# Side-chain replacements in a minibinder against a DNA ligase BRCT domain

A threonine at the start of a short helix sits at the center of this binding site, with a glycine-containing loop just before it and charged side chains just after. It belongs to the target, the BRCT domain of DNA ligase from Salinispora tropica, which is approached here by a 66-residue minibinder.

Target sequence: QGPRPLEGVTVVVTGTLAGYSRDQAAEAIQSRGGKVTGSVSKKTAFVVVGDNPGTKAEKAAGLKVPVLDEEGFQVLLDAGPEAARAVARV

Starting binder sequence: ETAQERFDRLKRRYRRGLKRLSPAELARLVPMAEAADNEVDRYGVNDKRAQALMDEALDYIEERMQ

All structures and all gains or losses in binding were predicted by computation, and none was checked by experiment.

The threonine is target T55. In the starting design, binder helix 1 lay along the target from N52 to K59, while helix 2 met T55 and reached toward target S39 and R22. Each variant was made from, and compared with, the best design so far, called the parent.

## Y14N

Binder Y14, in helix 1, rested against target T55, E58 and K59. With Y14N, the modelled complex seemed far more loosely bound. The variant could not be placed reliably on the target. Asparagine is probably too small and polar to replace a ring that covered the threonine and the hydrocarbon stems of its charged neighbors.

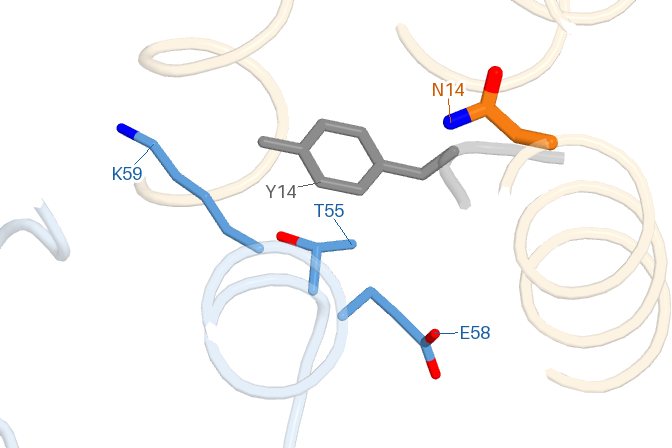
Y14N laid onto the parent's pose, with the old side chain in gray, the new one in orange and target T55, E58 and K59 in blue. These views use one predicted model apiece and draw its polar contacts as dashes; a bond that most other predictions lack is treated as absent in the text.

## D37Y

Binder D37, in helix 2, lay against target G54 and T55 and hydrogen-bonded to the T55 side chain and the backbone of T55 and K56. Predicted binding strength for D37Y was far lower than for the parent, and no dependable pose emerged. Backbone NH groups at the start of a helix lack partners within it, and a carboxylate can cap them, a job that bulky tyrosine likely could not do.

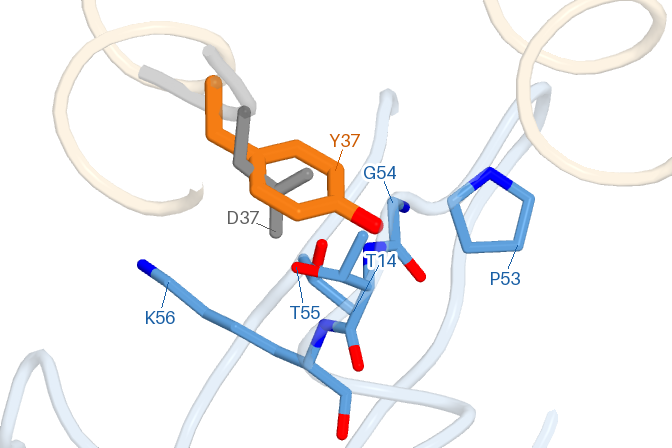
D37Y superimposed on the parent's pose beside target T14 and P53 through K56.

## V40Y

Binder V40, in helix 2, only grazed target N52. Grafting V40Y onto the parent loosened its predicted grip on the target. The binding geometry became uncertain, so the cause is unclear, although a large ring may be hard to fit beside this loop.

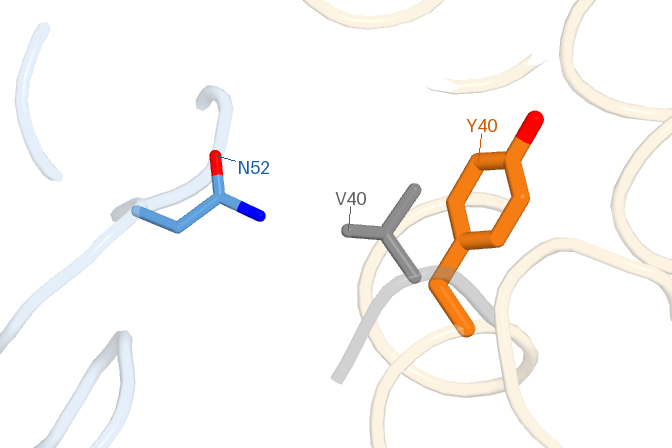
V40Y next to target N52.

## E34S

Binder E34, in helix 2, made a hydrogen bond to S39 in a target loop. In silico, the E34S variant's affinity declined sharply relative to the parent. Its position on the target was unresolved. Serine can form hydrogen bonds too, but it may have lacked the reach or the negative charge needed here.

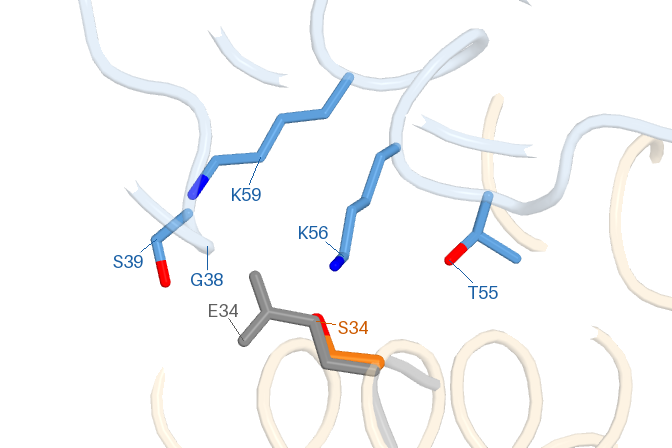
E34S on the parent's pose, with target G38, S39, T55, K56 and K59.

## G17A

Binder G17, in helix 1, had no lasting contact with the target. In simulations of the complex, the G17A variant bound far more favorably than the parent, and it became the new parent.

A17 made no steady contact either. Elsewhere, the backbone of binder A33 gained a hydrogen bond to target T55, and binder Y14 lost its contact with target K59. Alanine favors a helix much more than flexible glycine does, so it plausibly steadied the helix that presents Y14 and L18.

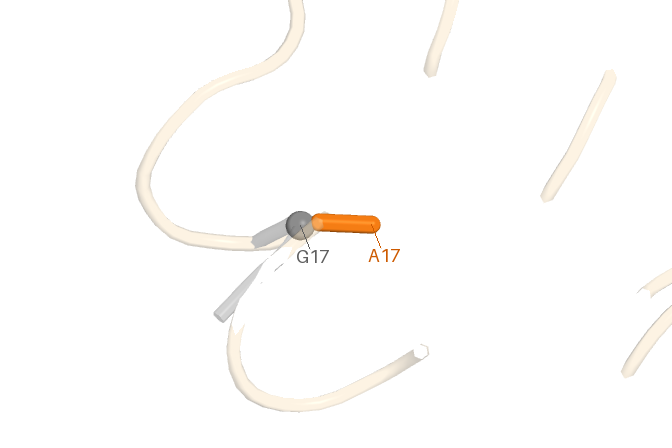
G17A, with no target residue close enough to be drawn.

## D37L

In the new parent, binder D37 kept its hydrogen bonds and nestled against target G54, T55 and K56. With D37L, the computed complex seemed much more loosely bound and had no trustworthy arrangement. Leucine branches much as aspartate does but cannot accept hydrogen bonds, which suggests that shape alone was insufficient here.

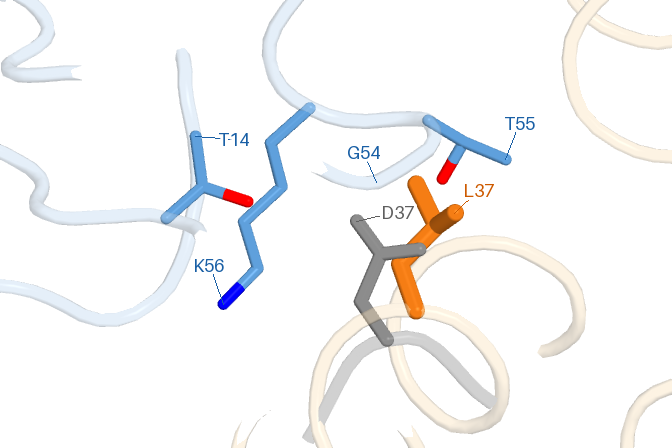
D37L laid onto the parent's pose near target T14, G54, T55 and K56.

## R15H and R42K

Binder R15, in helix 1, leaned on target E58, while binder R42, in helix 2, sat near the like charge of target R22. Predicted binding strength with R15H and R42K together was far below the parent's.

H15 hydrogen-bonded to E58, and K42 just brushed R22. Histidine is mostly uncharged and may suit a glutamate less well than arginine, while lysine kept a positive charge near R22. Neither replacement was tried alone, so their effects cannot be separated.

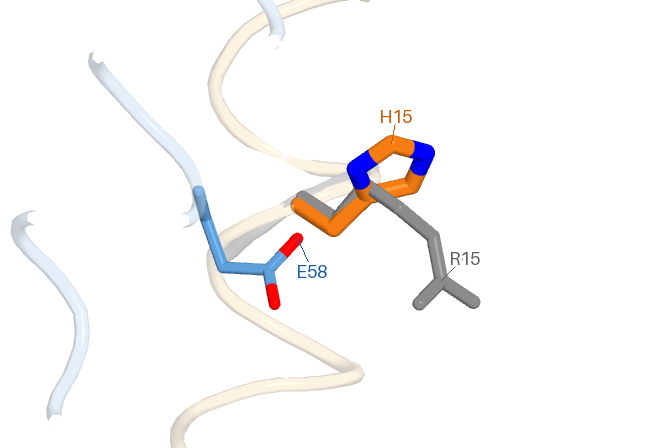
R15H beside target E58.

## E34L

Binder E34 now touched target S39 and K56, still hydrogen-bonding to the serine. Grafting E34L onto the parent greatly loosened its modelled grip, leaving no reliable pose. Together with the serine variant, this suggested that neither a hydroxyl nor nonpolar bulk could stand in for a carboxylate here.

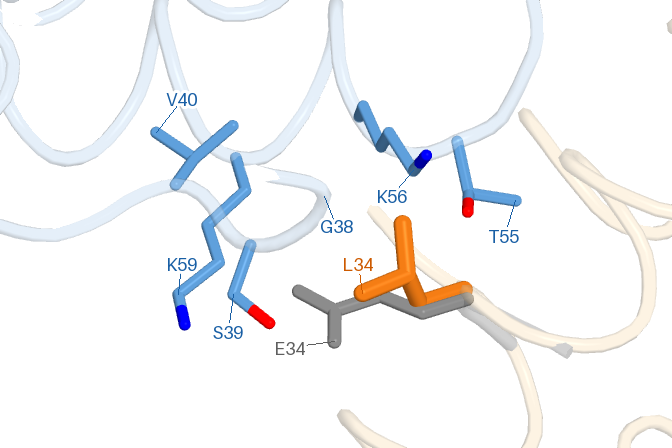
E34L on the parent's pose, with target residues including S39, K56 and K59.

## D37Q and V40W

These replacements altered binder D37, which capped the target helix at T55 and K56, and binder V40, which skimmed target N52. In silico, affinity with D37Q and V40W fell steeply relative to the parent. The new contacts could not be established. Glutamine is longer than aspartate and uncharged, and tryptophan adds bulk where tyrosine had been unfavorable, so either could have contributed.

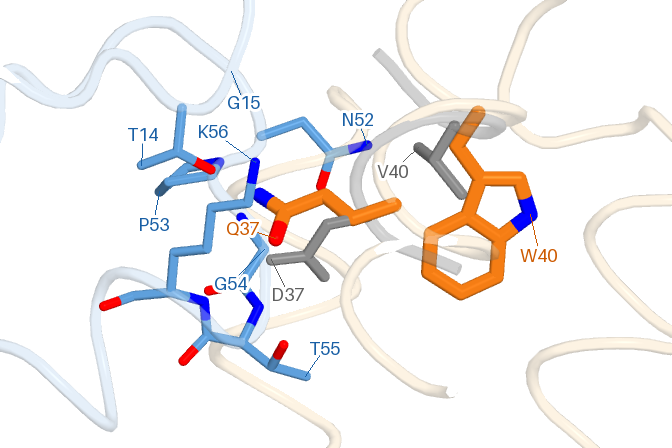
D37Q and V40W on the parent's pose near target T14, G15 and N52 through K56.

## D41Q

Binder D41, in helix 2, sat against target G15 and hydrogen-bonded to its backbone. In simulations, the D41Q variant bound far less favorably than the parent.

Q41 hydrogen-bonded to the backbone of target G15 and N52. Binder D37 gained a salt bridge to target K56, but both it and binder E34 lost their packing against that lysine. The new bonds may not have offset this rearrangement or the loss of a negative charge near target R22.

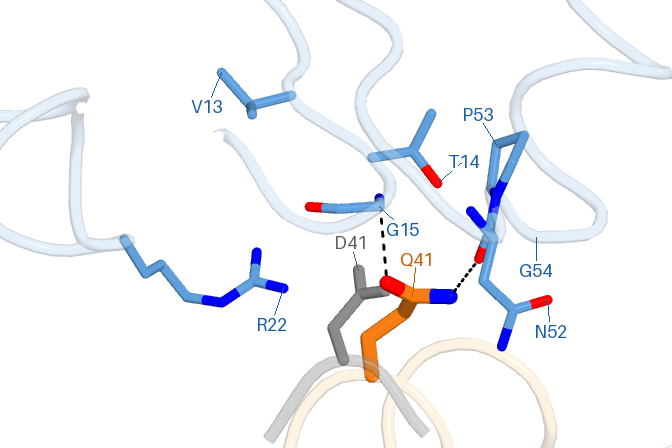
D41Q among target residues including G15, R22 and N52.

## E34D

E34D shortened the binder side chain that touched target S39 and K56 by one methylene group. With this replacement, the predicted complex seemed more tightly bound, and E34D joined G17A in the parent.

D34 kept the hydrogen bond to S39 and the contact with K56, though it no longer packed against the serine. Unlike serine or leucine, aspartate preserves the carboxylate, and it may hold that group in place with less flexibility to lose on binding.

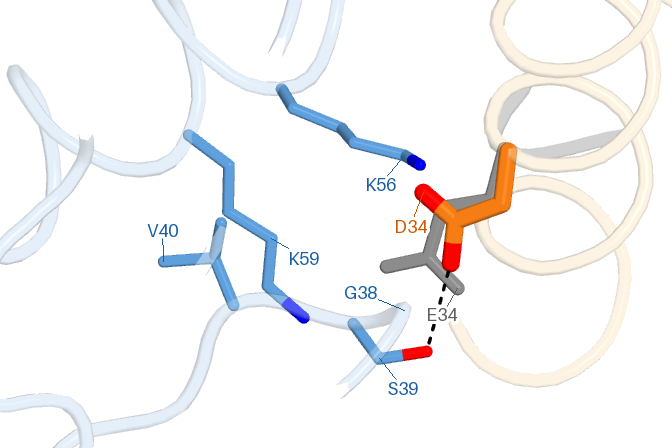
E34D with target G38, S39, V40, K56 and K59.

## L10R

Binder L10, in helix 1, pressed against target T55. Computed binding strength for L10R was much lower than for the parent, and the variant found no convincing placement. A long, charged side chain probably disrupted the close nonpolar packing around the threonine.

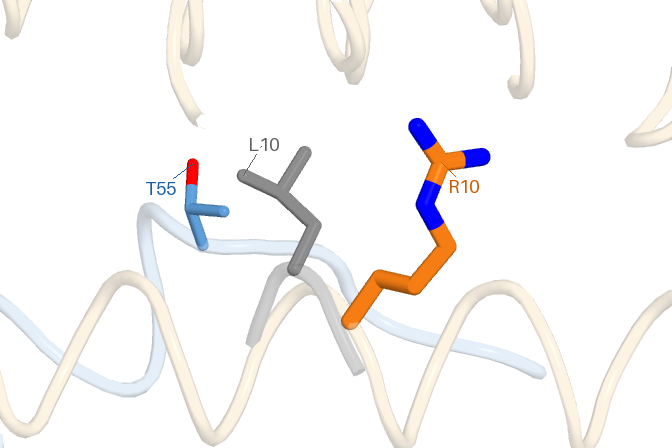
L10R superimposed on the parent's pose beside target T55.

## R15M and D41P

Binder R15 contacted target E58, and binder D41 hydrogen-bonded to the backbone of target G15. Grafting R15M and D41P onto the parent weakened its predicted grip severely.

M15 scarcely reached E58, and P41 touched G15 without the hydrogen bond. Binder D37 gained a hydrogen bond to target T14 but lost its packing and side-chain hydrogen bond with T55. Proline may have distorted helix 2, although losing the positive charge at position 15 could also have mattered.

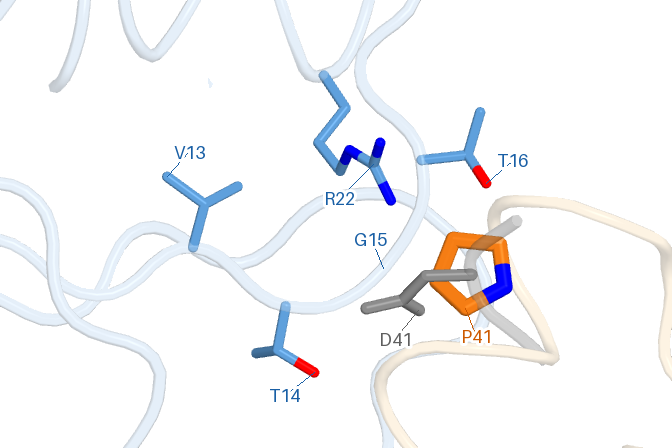
D41P near target V13 through T16 and R22.

## R16V

Binder R16, in helix 1, made no persistent contact with the target. In silico, the R16V variant's affinity was about on par with the parent, which was retained. V16 also stayed clear of the target, which likely explains why so different a side chain mattered so little.

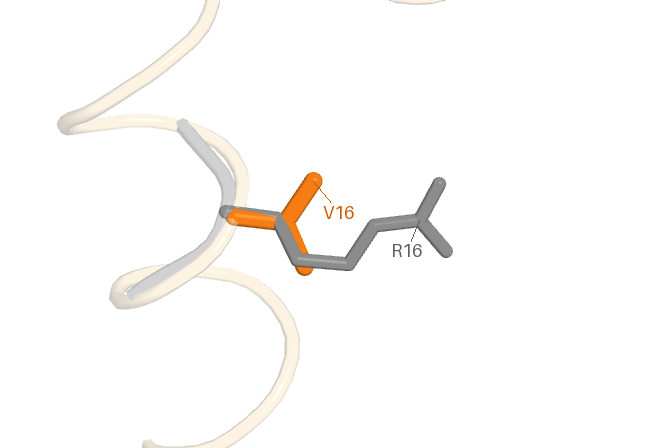
R16V, with no target residue near enough to show.

## L18W

Binder L18, in helix 1, lay against target E58 and K59. In simulations of the complex, L18W bound much less favorably than the parent.

W18 touched target K59, G62 and L63, and binder Y14 regained its contact with K59, but the backbone hydrogen bond from binder A33 to target T55 disappeared. The large ring may have gained contact at the edge of the site by disturbing the fit at its center.

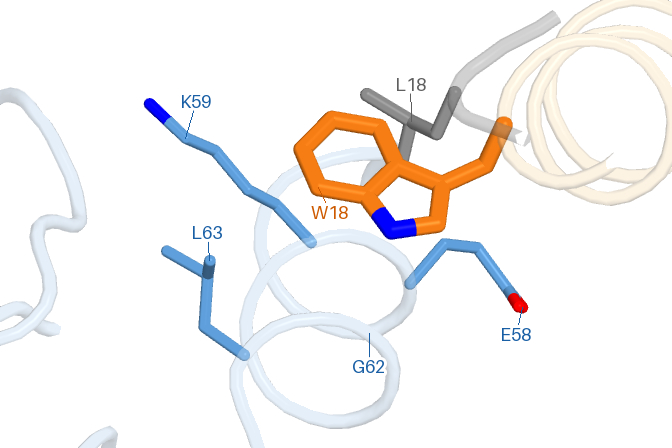
L18W with target E58, K59, G62 and L63.

## A33N and D37Q

Binder A33, in helix 2, fitted against target T55 and hydrogen-bonded to it through the backbone, one turn from the capping D37. With A33N and D37Q, the modelled complex seemed far more loosely bound. No pose could be trusted. Asparagine may have crowded T55, but every other variant lacking D37 had also fared badly, so the effect of A33N itself remained unknown.

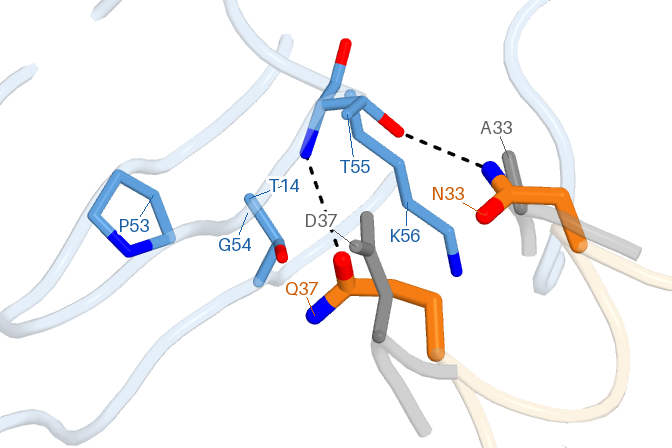
A33N and D37Q on the parent's pose near target T14 and P53 through K56.

## Y14D

In this parent, binder Y14 covered target T55 and E58. Predicted binding strength for Y14D was far lower than for the parent, and its orientation was uncertain. As with asparagine, losing the ring probably removed important packing, and the new negative charge may also have repelled E58.

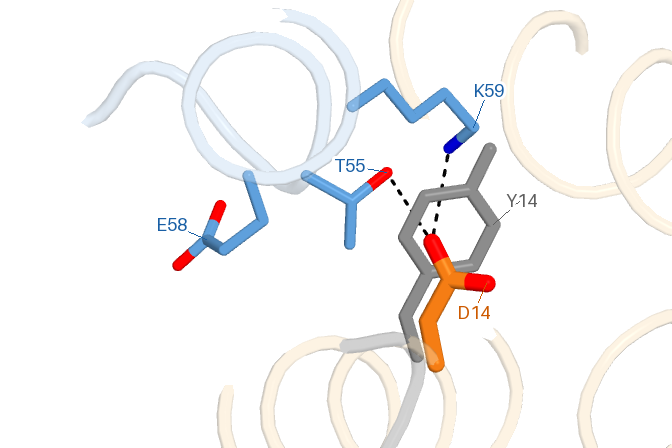
Y14D laid onto the parent's pose with target T55, E58 and K59.

## R16V and N38D

Binder R16 had no steady target partner, whereas binder N38, in helix 2, hydrogen-bonded to target K56. Grafting R16V and N38D onto the parent improved its predicted grip, and both were carried forward.

V16 remained out of contact, while D38 formed a salt bridge with K56. Because R16V alone had made little difference to the same parent, the gain most likely came from N38D, which added a complementary charge with almost no change in size.

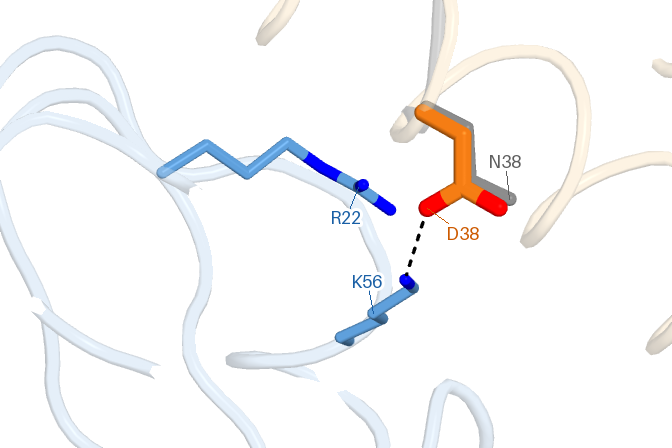
N38D with target R22 and K56.

## D38L

D38L put leucine in place of the binder aspartate that paired with target K56. In silico, affinity declined relative to the parent.

L38 had no steady target contact. Binder D37 picked up a salt bridge to K56, but it and D34 lost their packing against that lysine, as did binder D41 against target G15. This supported the inference that a negative charge at position 38 helps hold helix 2 against K56.

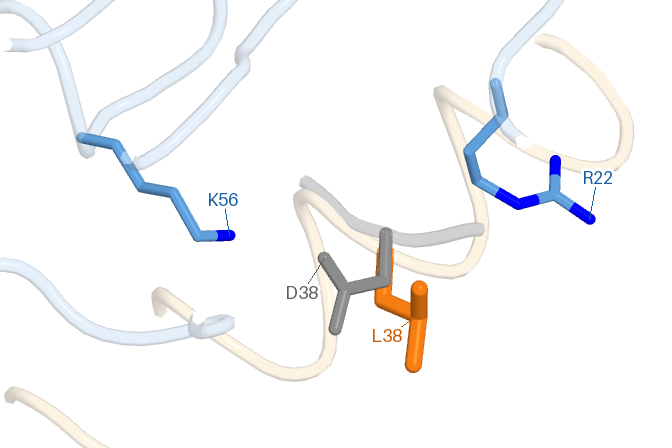
D38L with target R22 and K56.

## The final design

The best design overall carried G17A, E34D, R16V and N38D. It was predicted to bind far better than the starting design, and its interface was modelled with confidence.

Final binder sequence: ETAQERFDRLKRRYRVALKRLSPAELARLVPMADAADDEVDRYGVNDKRAQALMDEALDYIEERMQ

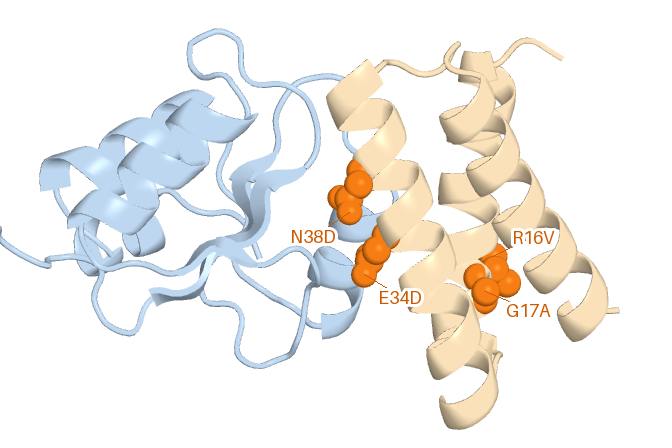
The whole final complex, with the target in pale blue, the binder in pale orange and side chains that differ from the start as orange spheres.

## What this target wants from a binder

The predictions favor an acidic face on binder helix 2. D37 caps the target helix at T55 and K56, and every variant without it fared far worse. Around it, the preferred residues are a carboxylate at position 34 for target S39, with aspartate ahead of glutamate, an aspartate at 38 for target K56, and an aspartate at 41 for the backbone of target G15.

On helix 1, they favor leucine at 10 and the ring of Y14 against target T55, with leucine at 18 against target E58 and K59. Alanine is preferred to glycine at 17 even without a target contact, while position 16 accepts either arginine or valine. Keeping binder R15 and A33 is prudent, though both were replaced only in pairs. Binder Q4, F7 and K11 line the target loop from N52 to G54 but were never varied.

The models argue against neutralizing the acidic positions, putting charged or small polar residues at 10 or 14, and adding large rings at 18 or 40. Proline within helix 2 is probably best avoided too.